# Recognizing a Charged, Strand-Rich Surface: A Nanobody against a DUF6156 Family Protein

## The target and its binding site

The target was a DUF6156 family protein from Methylovulum; the sequence shown may be one domain of it. Its partner was a nanobody of 114 residues, numbered here sequentially along the chain. No binding was measured for this account: the structures and the effects of every replacement are computed predictions, and whether any of these designs really binds is unknown.

Target sequence: MNDKPLMNDTTARYFLSYSSVKLPLKLVNEITEADLNYRNFYYRGYYDAAGQLLHCQKIVYNEEASEHHYRYDENGMLVWAQISEDDEVREIDL

Starting nanobody: QVQLQESGGGLVQAGGSLRLSCAASGSISSINTAGWYRQAPGKQREFVAISIKDYTYYAGSVKGRFTISRDNAKNTVYLQMNSLEPEDTAVYYCNVPANGRKYWGQGTQVTVSA

Co-folded model of the target and the binder:
């Protein structure tokens, strides 16, 4: 372990949409947590220190409609993804 | 089909510890991915801890206090919760994707008193 907590994790960031047609999703139109008060849908994303998206959720009426998990190699290339929608799950090895 | 059963919840004083368990049964050979989520009254469900293959990460609110682990011989996922705070009060759910589906337990209540 080093100077910072081993279990130090990402802070949630919030977005209105995404712009990519391939994985990983590119979340866009960032909003603040305060902006969530009256929104019926948004994306919640978690990034590593290198700015790579590790985990995102689509929230619809306060429920998770989909969830993505991503893993990258040391060069930043996506090597694994897990996609769930309506509790159906698929995994993609790259 | 897969069934998940959470256990280990209860009432504990602030500063205390609990260990949650999530036992998987049914048509499941091993657990490679698992997560713990929680939902407090009037709030949306949030992730707490996620274990994916050889990688784990945690919500910032529980960093350094909670540890997720797995015991594949028992098809069981654990959440060790230390230094509990009243804001950790919630129903805790485990989640295991298997067989092309995402399975959820029914939840276990954790209540942390001041």

The modelled site was a surface of β-strands bordered by loops. Its strands offered the target's His55, His69, Arg71, Trp80 and Gln82, together with acidic residues such as Glu64, Glu67 and Glu91. A loop near the target's N-terminus, from Leu6 to Thr10, formed one edge, and Asp87 lay in another loop. The site therefore mixed aromatic and nonpolar surface with both signs of charge.

The starting nanobody met it with CDR2, CDR3 and several framework residues. Binder Ile50 and Ile52 lay against His69 of the target, binder Tyr57 contacted His55 and His69, and binder Lys102 paired with Glu64 and Glu67. In what follows, the template is the best design so far, and each mutant was compared with it.

## CDR2 and the tip of CDR3

The first mutant carried the replacement tyrosine 55 to leucine, in CDR2, and was predicted to be neutral. In the template, binder Tyr55 rested against the target's Arg71, and Leu55 did the same. A nonpolar side chain could apparently cover part of the arginine without an aromatic ring. The template was unchanged.

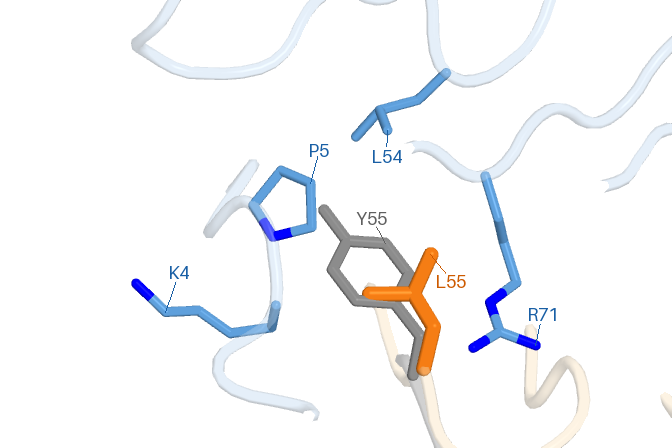
Close-up of tyrosine 55 to leucine, with the old side chain in gray, the new one in orange, and the target's residues, including Leu54 and Arg71, in blue. In every panel, a dashed line is a polar contact in that particular model; the text goes by what most predictions agree on, which may be fewer bonds.

In CDR3, arginine 101 to methionine was also predicted to be neutral. Binder Arg101 had only glancing contact with the target's Asp87, Glu88 and Val89, whereas Met101 lay more closely against Asp87 and Glu88. Elsewhere, binder Tyr55 gained contact with the target's Leu6, and the backbone of binder Thr56 hydrogen-bonded to that of Leu6. The loss of a positive charge beside two acids may have offset the added contact. Arg101 stayed in the template.

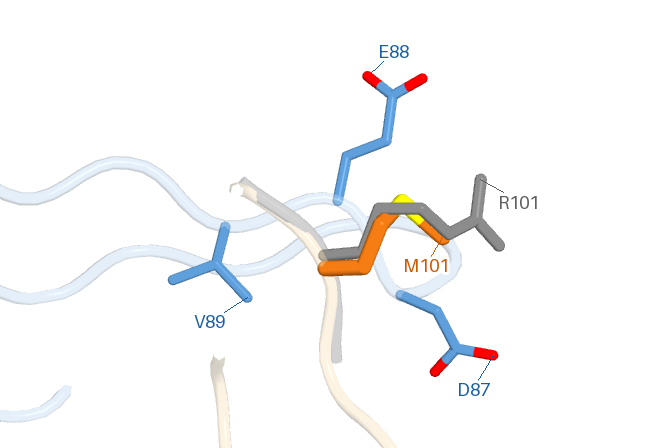
Close-up of arginine 101 to methionine, with the target's Asp87, Glu88 and Val89.

The next replacement, tyrosine 58 to phenylalanine in CDR2, was predicted to be neutral as well. Both side chains packed against the target's Met7, and the mutant showed additional backbone-to-backbone hydrogen bonds with Asn8 and Thr10. Since the tyrosine's hydroxyl had no recorded partner on the target, its removal probably cost little. The template kept Tyr58.

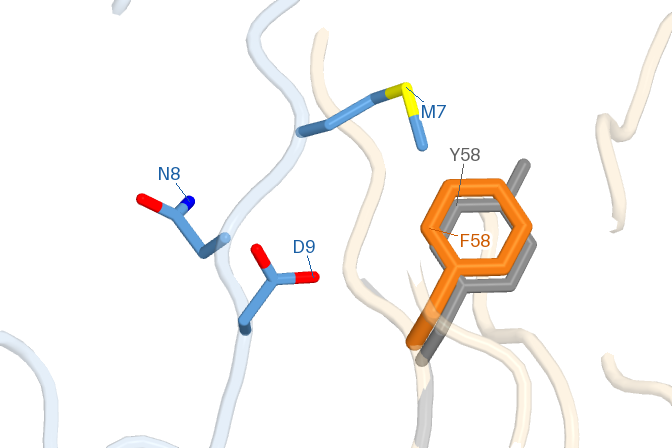
Close-up of tyrosine 58 to phenylalanine, with the target's Met7, Asn8 and Asp9.

Position 55 was then revisited with tyrosine 55 to arginine, a mutant predicted to be deleterious. The original tyrosine covered the target's Arg71, but the model could not place the new arginine reliably. Two positive charges brought close together would be expected to repel, which may explain the loss. Tyr55 was retained.

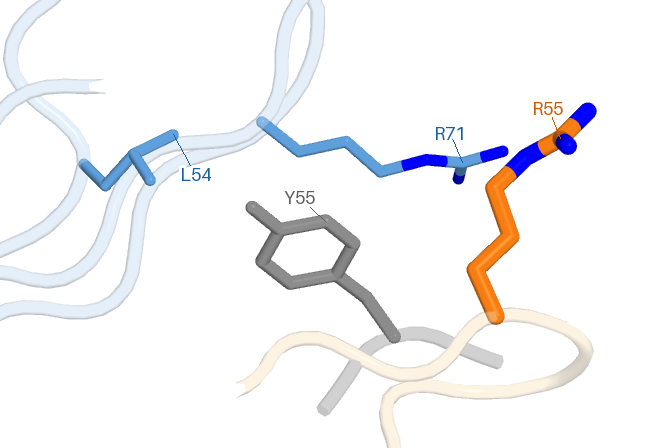
Close-up of tyrosine 55 to arginine, with the target's Leu54 and Arg71.

Tyrosine was tried at the CDR3 tip through arginine 101 to tyrosine, and the effect was predicted to be neutral. Like methionine at the same position, Tyr101 packed against the target's Asp87 and Glu88, which the arginine had only grazed. Here too, closer contact may have been balanced by the loss of a favorable charge. The template did not change.

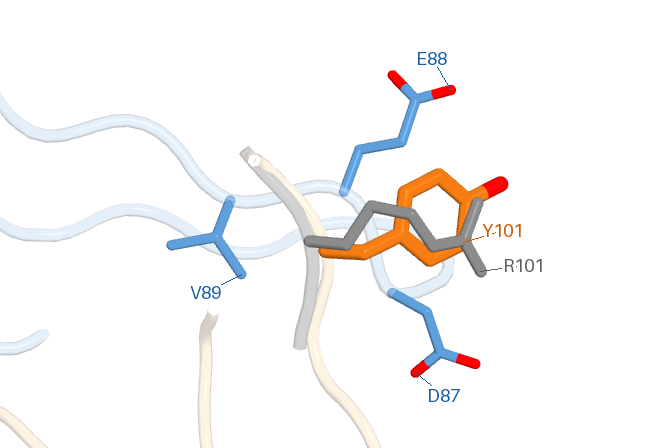
Close-up of arginine 101 to tyrosine, with the target's Asp87, Glu88 and Val89.

A smaller change followed in CDR2: isoleucine 52 to valine, predicted to be neutral. Binder Ile52 touched the target's His69 and Trp80, while Val52 kept only the contact with Trp80. The shorter side chain remained nonpolar, which may be enough beside the tryptophan. Ile52 remained in the template.

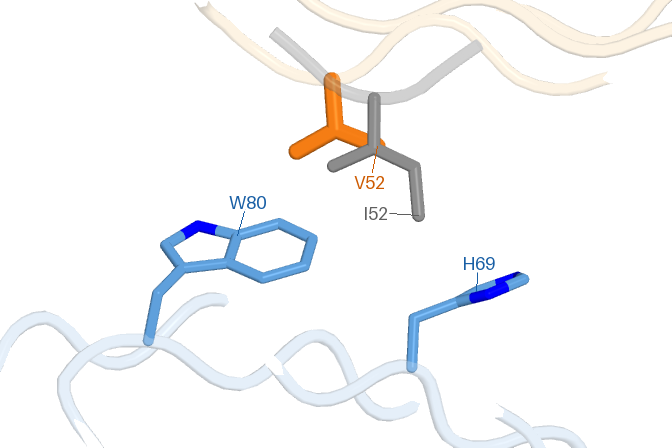
Close-up of isoleucine 52 to valine, with the target's His69 and Trp80.

## CDR1 and the middle of CDR2

In CDR1, threonine 33 to tyrosine was predicted to be beneficial, and the mutant became the new template. Binder Thr33 had approached the target's Trp80, Gln82 and Glu91 only loosely. Tyr33 packed against His69 and Gln82 and hydrogen-bonded to His69. Binder Arg45 also gained a salt bridge with the target's Glu64, while binder Lys53 lost its packing on Trp80. The larger aromatic side chain, which can both pack and hydrogen-bond, probably suited this mixed surface better than threonine.

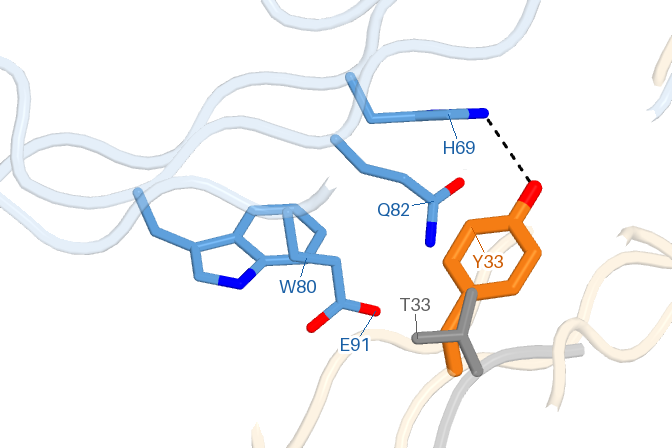
Close-up of threonine 33 to tyrosine, with the target's His69, Trp80, Gln82 and Glu91.

With Tyr33 in place, tyrosine 55 to phenylalanine was predicted to be beneficial and was carried forward. In this template, binder Tyr55 packed on the target's Leu54 and Arg71 and hydrogen-bonded to Asn8. Phe55 gave up that hydrogen bond but kept both packing contacts. The less polar ring may fit better against Leu54, though the contacts alone do not show why losing a hydrogen bond should help.

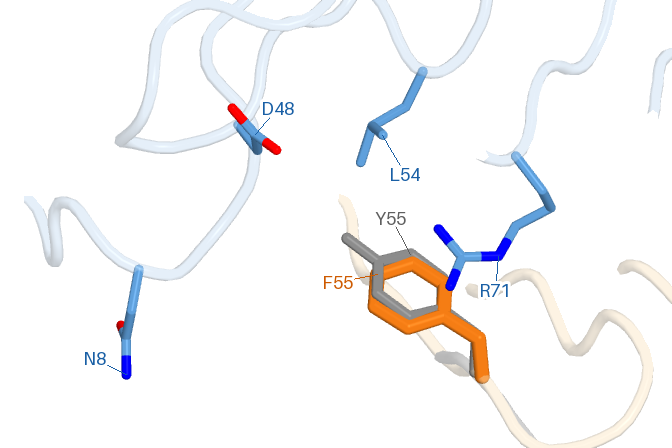
Close-up of tyrosine 55 to phenylalanine, with the target's Asn8, Leu54 and Arg71.

The mutant with tyrosine 33 to arginine was predicted to be strongly deleterious. The tyrosine's packing on the target's His69 and Gln82 disappeared, as did its hydrogen bond to His69. Arg33 instead contacted Glu91 and formed a salt bridge with it. Binder Lys53 regained packing on Trp80, but binder Tyr58 lost backbone hydrogen bonding to Thr10. A single charge pair apparently could not replace the aromatic contact. Tyr33 stayed.

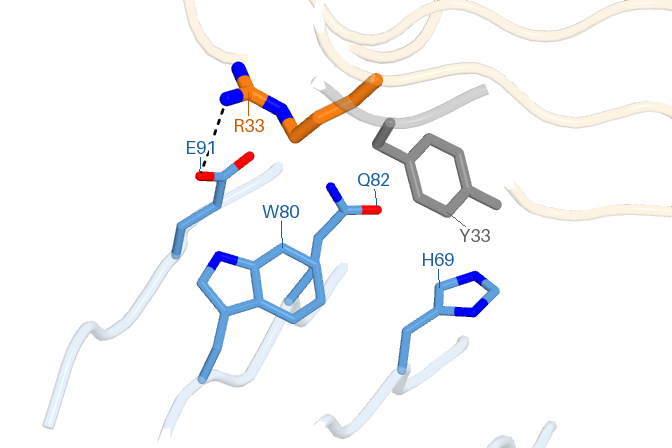
Close-up of tyrosine 33 to arginine, with the target's His69, Trp80, Gln82 and Glu91.

At the middle of CDR2, tyrosine 57 to asparagine was predicted to be strongly deleterious. Binder Tyr57 packed on the target's Thr10, Leu54 and His55 and hydrogen-bonded to His69. The replacement had no dependable placement in the model. Asparagine is smaller and lacks an aromatic ring, so it probably could not supply the same broad contact. The template kept its tyrosine.

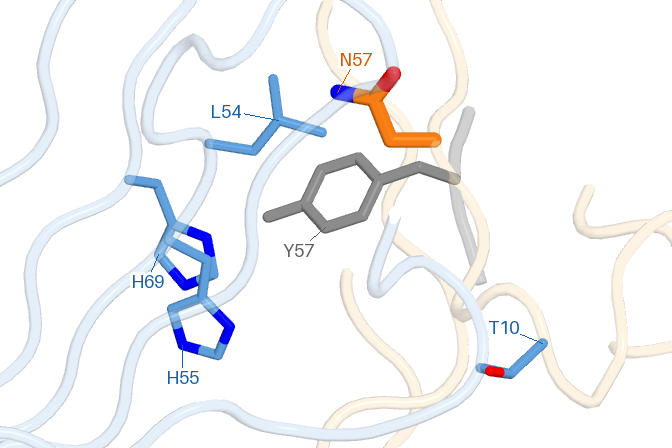
Close-up of tyrosine 57 to asparagine, with the target's Thr10, Leu54, His55 and His69.

## The Arg71 contact and the target's N-terminal loop

Replacing phenylalanine 55 to tryptophan was predicted to be strongly deleterious. Yet Trp55 still packed on the target's Leu54 and Arg71, just as Phe55 had. The backbone of binder Thr56 gained a hydrogen bond to Asn8, and binder Ile52 lost its contact with Arg71. These modest changes do not account for so large an effect; the extra bulk of tryptophan may be poorly tolerated. Phe55 was kept.

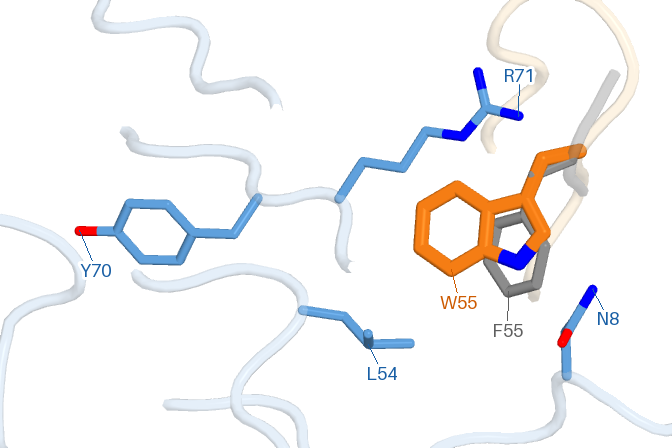
Close-up of phenylalanine 55 to tryptophan, with the target's Asn8, Leu54 and Arg71.

At the far end of CDR2, tyrosine 58 to arginine was predicted to be beneficial, and it entered the template. Binder Tyr58 had been held there by backbone hydrogen bonds to the target's Thr10. Arg58 kept these, added a backbone-to-backbone hydrogen bond with Asn8, packed on Met7, and formed a salt bridge with Asp9. Nearby, binder Phe55 gained contact with Asn8, while binder Thr56 packed on Met7 and bonded through its backbone to that of Asn8. The arginine's positive charge probably suits the acidic Asp9, a partner that neither tyrosine nor phenylalanine could engage through charge.

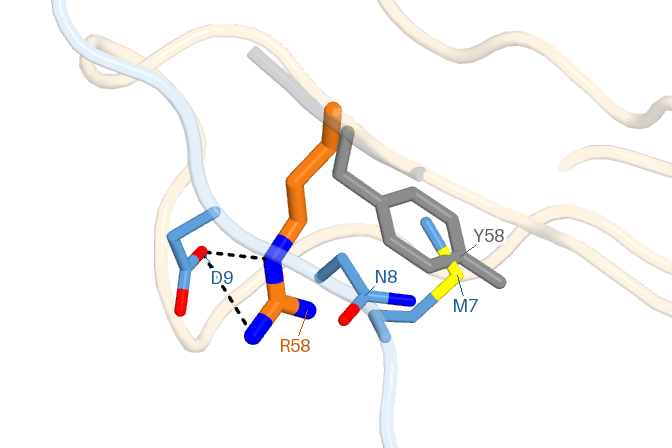
Close-up of tyrosine 58 to arginine, with the target's Met7, Asn8 and Asp9.

Back in CDR3, glycine 100 to lysine was predicted to be neutral. The backbone-to-backbone hydrogen bond between binder residue 100 and the target's Val89 was present before and after. The lysine side chain made no recorded contact of its own, which is consistent with the lack of effect. Gly100 remained.

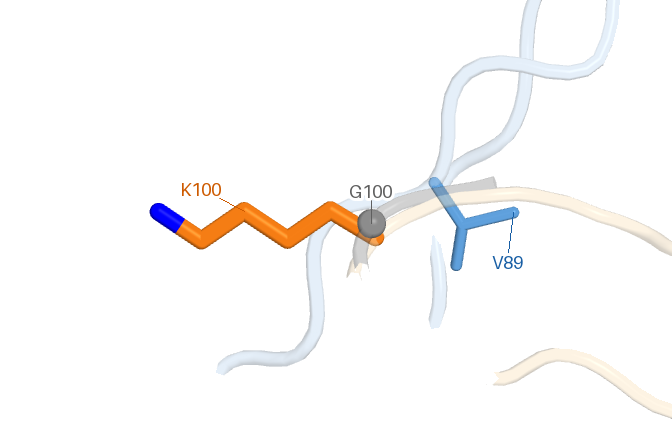
Close-up of glycine 100 to lysine, with the target's Val89.

The replacement phenylalanine 55 to histidine was predicted to be strongly deleterious. Phe55 had packed on the target's Asn8, Leu54 and Arg71. His55 of the binder kept contact with Arg71, added a hydrogen bond to it, and touched Leu6, but it lost Asn8 and Leu54. Binder Ile68 also lost its contact with Met7. The more polar ring was probably a poorer match for the nonpolar part of this pocket, and the template was left as it was.

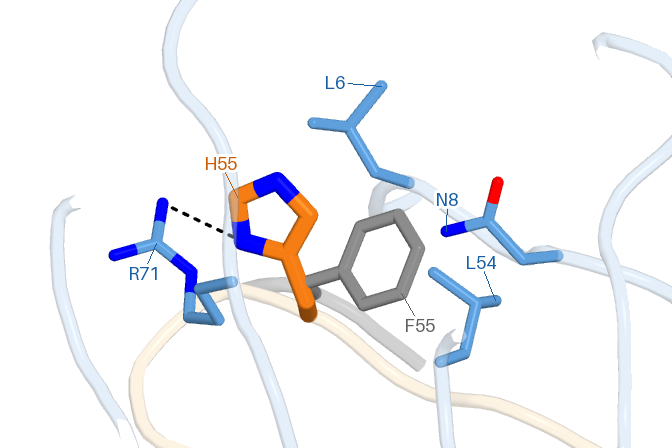
Close-up of phenylalanine 55 to histidine, with the target's Leu6, Asn8, Leu54 and Arg71.

## The His69 surface and the base of CDR3

CDR1 was tested again with tyrosine 33 to serine, a mutant predicted to be deleterious. The tyrosine's packing on the target's His69 and Gln82 and its hydrogen bond to His69 gave way to a single hydrogen bond between Ser33 and Gln82. Binder Asp54 gained a salt bridge with Arg71, and binder Pro97 gained contact with Gln82, while binder Ile68 lost Met7. Serine is probably too small to replace the tyrosine's aromatic surface. Tyr33 was retained.

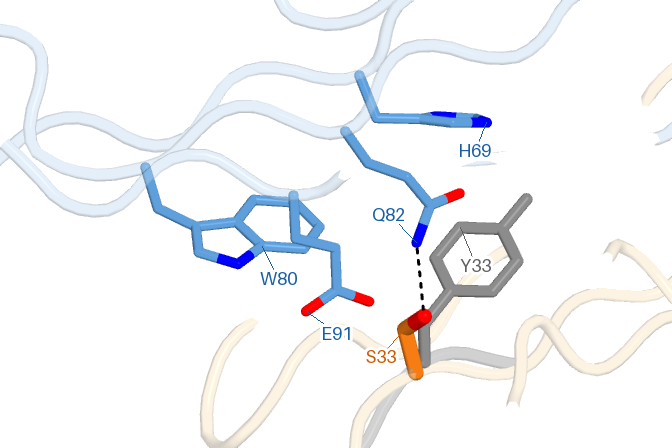
Close-up of tyrosine 33 to serine, with the target's His69, Trp80, Gln82 and Glu91.

At the start of CDR2, isoleucine 50 to lysine was predicted to be strongly deleterious. Binder Ile50 packed on the target's His69; the lysine could not be positioned with any assurance. A charged side chain is probably a poor substitute where a nonpolar one had packed. The isoleucine stayed in place.

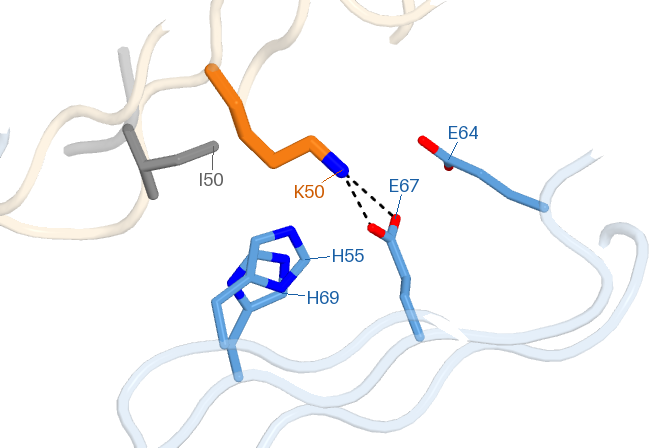
Close-up of isoleucine 50 to lysine, with the target's His55, Glu64, Glu67 and His69.

Negative charge was tested opposite Arg71 by phenylalanine 55 to glutamate, which was predicted to be strongly deleterious. Glu55 did form a salt bridge with the target's Arg71, but the phenylalanine's packing on Asn8, Leu54 and Arg71 was gone. Salt bridges also appeared between binder Asp54 and Arg71 and between binder Lys102 and Glu64, and binder Ile52 gained contact with His69. Against these, binder Thr67 and Ile68 both lost Met7. Matching charge evidently did not make up for the lost nonpolar packing, and Phe55 remained.

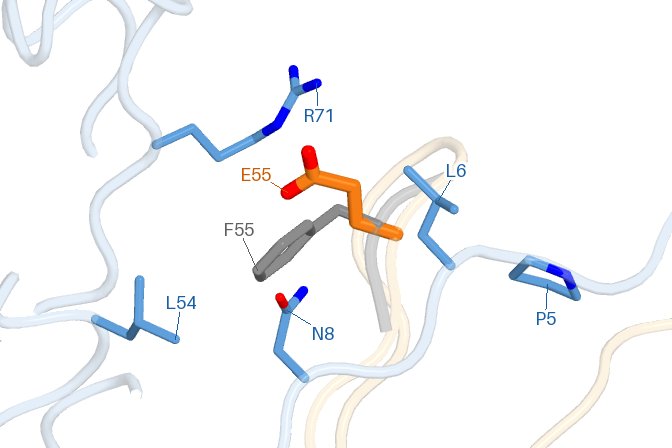
Close-up of phenylalanine 55 to glutamate, with the target's Leu6, Asn8, Leu54 and Arg71.

The same isoleucine in CDR2 was next changed to a rigid residue, isoleucine 50 to proline, and the effect was predicted to be strongly deleterious. The template's contact with the target's His69 was again replaced by a side chain of uncertain position. Proline restricts the backbone and cannot reproduce isoleucine's flexible, branched shape, which may explain the loss. The template still carried Ile50.

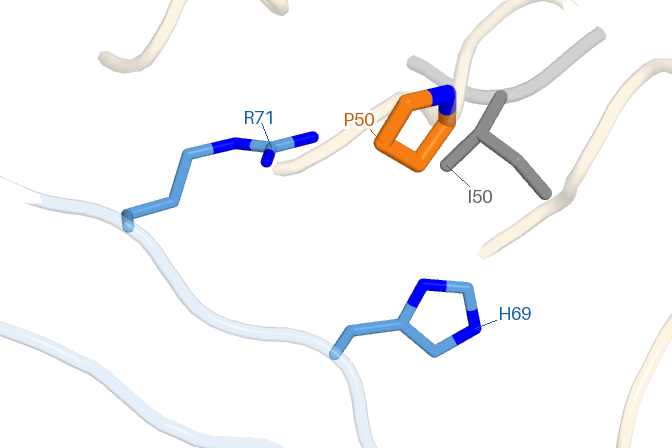
Close-up of isoleucine 50 to proline, with the target's His69 and Arg71.

Finally, lysine 102 to leucine in CDR3 was predicted to be neutral. Binder Lys102 formed a salt bridge with the target's Glu67 and a hydrogen bond to Ser84, and Leu102 lost both. What persisted was packing on Asp87 and a backbone-to-backbone hydrogen bond with it. The retained contacts may have been sufficient, with the lysine's charge adding little overall. Lys102 stayed in the template.

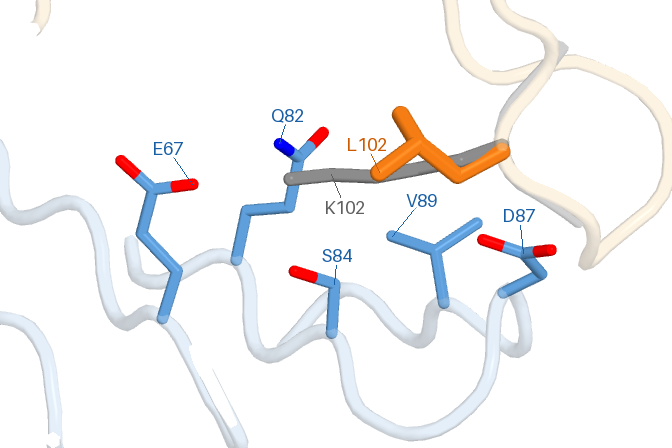
Close-up of lysine 102 to leucine, with the target's Glu67, Ser84 and Asp87.

## The final complex

The best design combined three replacements: threonine 33 to tyrosine, tyrosine 55 to phenylalanine, and tyrosine 58 to arginine. Together they were predicted to be strongly beneficial relative to the starting nanobody.

Final nanobody: QVQLQESGGGLVQAGGSLRLSCAASGSISSINYAGWYRQAPGKQREFVAISIKDFTYRAGSVKGRFTISRDNAKNTVYLQMNSLEPEDTAVYYCNVPANGRKYWGQGTQVTVSA

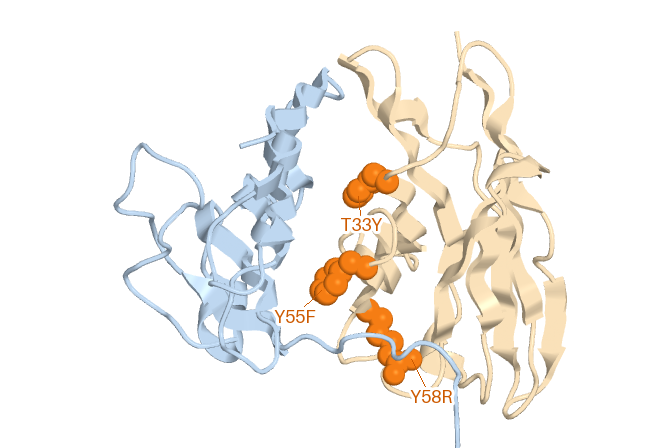
The whole final complex, with the target in pale blue, the nanobody in pale orange, and the side chains that differ from the start shown as orange spheres.

## What this target wants from a binder

The predictions favor a binder that covers His69 and its neighbors with aromatic and nonpolar side chains, and reserves charge for the edges. At binder position 33, they favor tyrosine, which packs on His69 and Gln82 and hydrogen-bonds to His69. Arginine and serine each found another partner there, but both fared worse. Position 50 favors isoleucine against His69, with lysine and proline both best avoided. Position 57 favors tyrosine over asparagine, the only alternative tried.

Position 55, facing Leu54 and Arg71, is the most exacting. Phenylalanine is favored; leucine merely matched tyrosine in the starting design. Arginine, histidine and glutamate were all unfavorable, so polar or charged groups are best avoided even when they can pair with Arg71. Tryptophan was unfavorable too, a warning against assuming that a larger aromatic is better.

Position 58 favors arginine, whose salt bridge with Asp9 accompanied further contacts along the N-terminal loop; phenylalanine brought no gain over tyrosine. Positions 52, 100, 101 and 102 appear more permissive, at least for the few replacements tried. At 100 and 102, backbone hydrogen bonds to Val89 and Asp87 persisted whatever the side chain, so these sites may offer freedom to adjust other properties.

The broader lesson is that a new salt bridge or hydrogen bond is not an improvement in itself. The predictions favor adding one where existing packing survives, as at position 58, and disfavor buying one with the loss of aromatic contact, as at positions 33 and 55.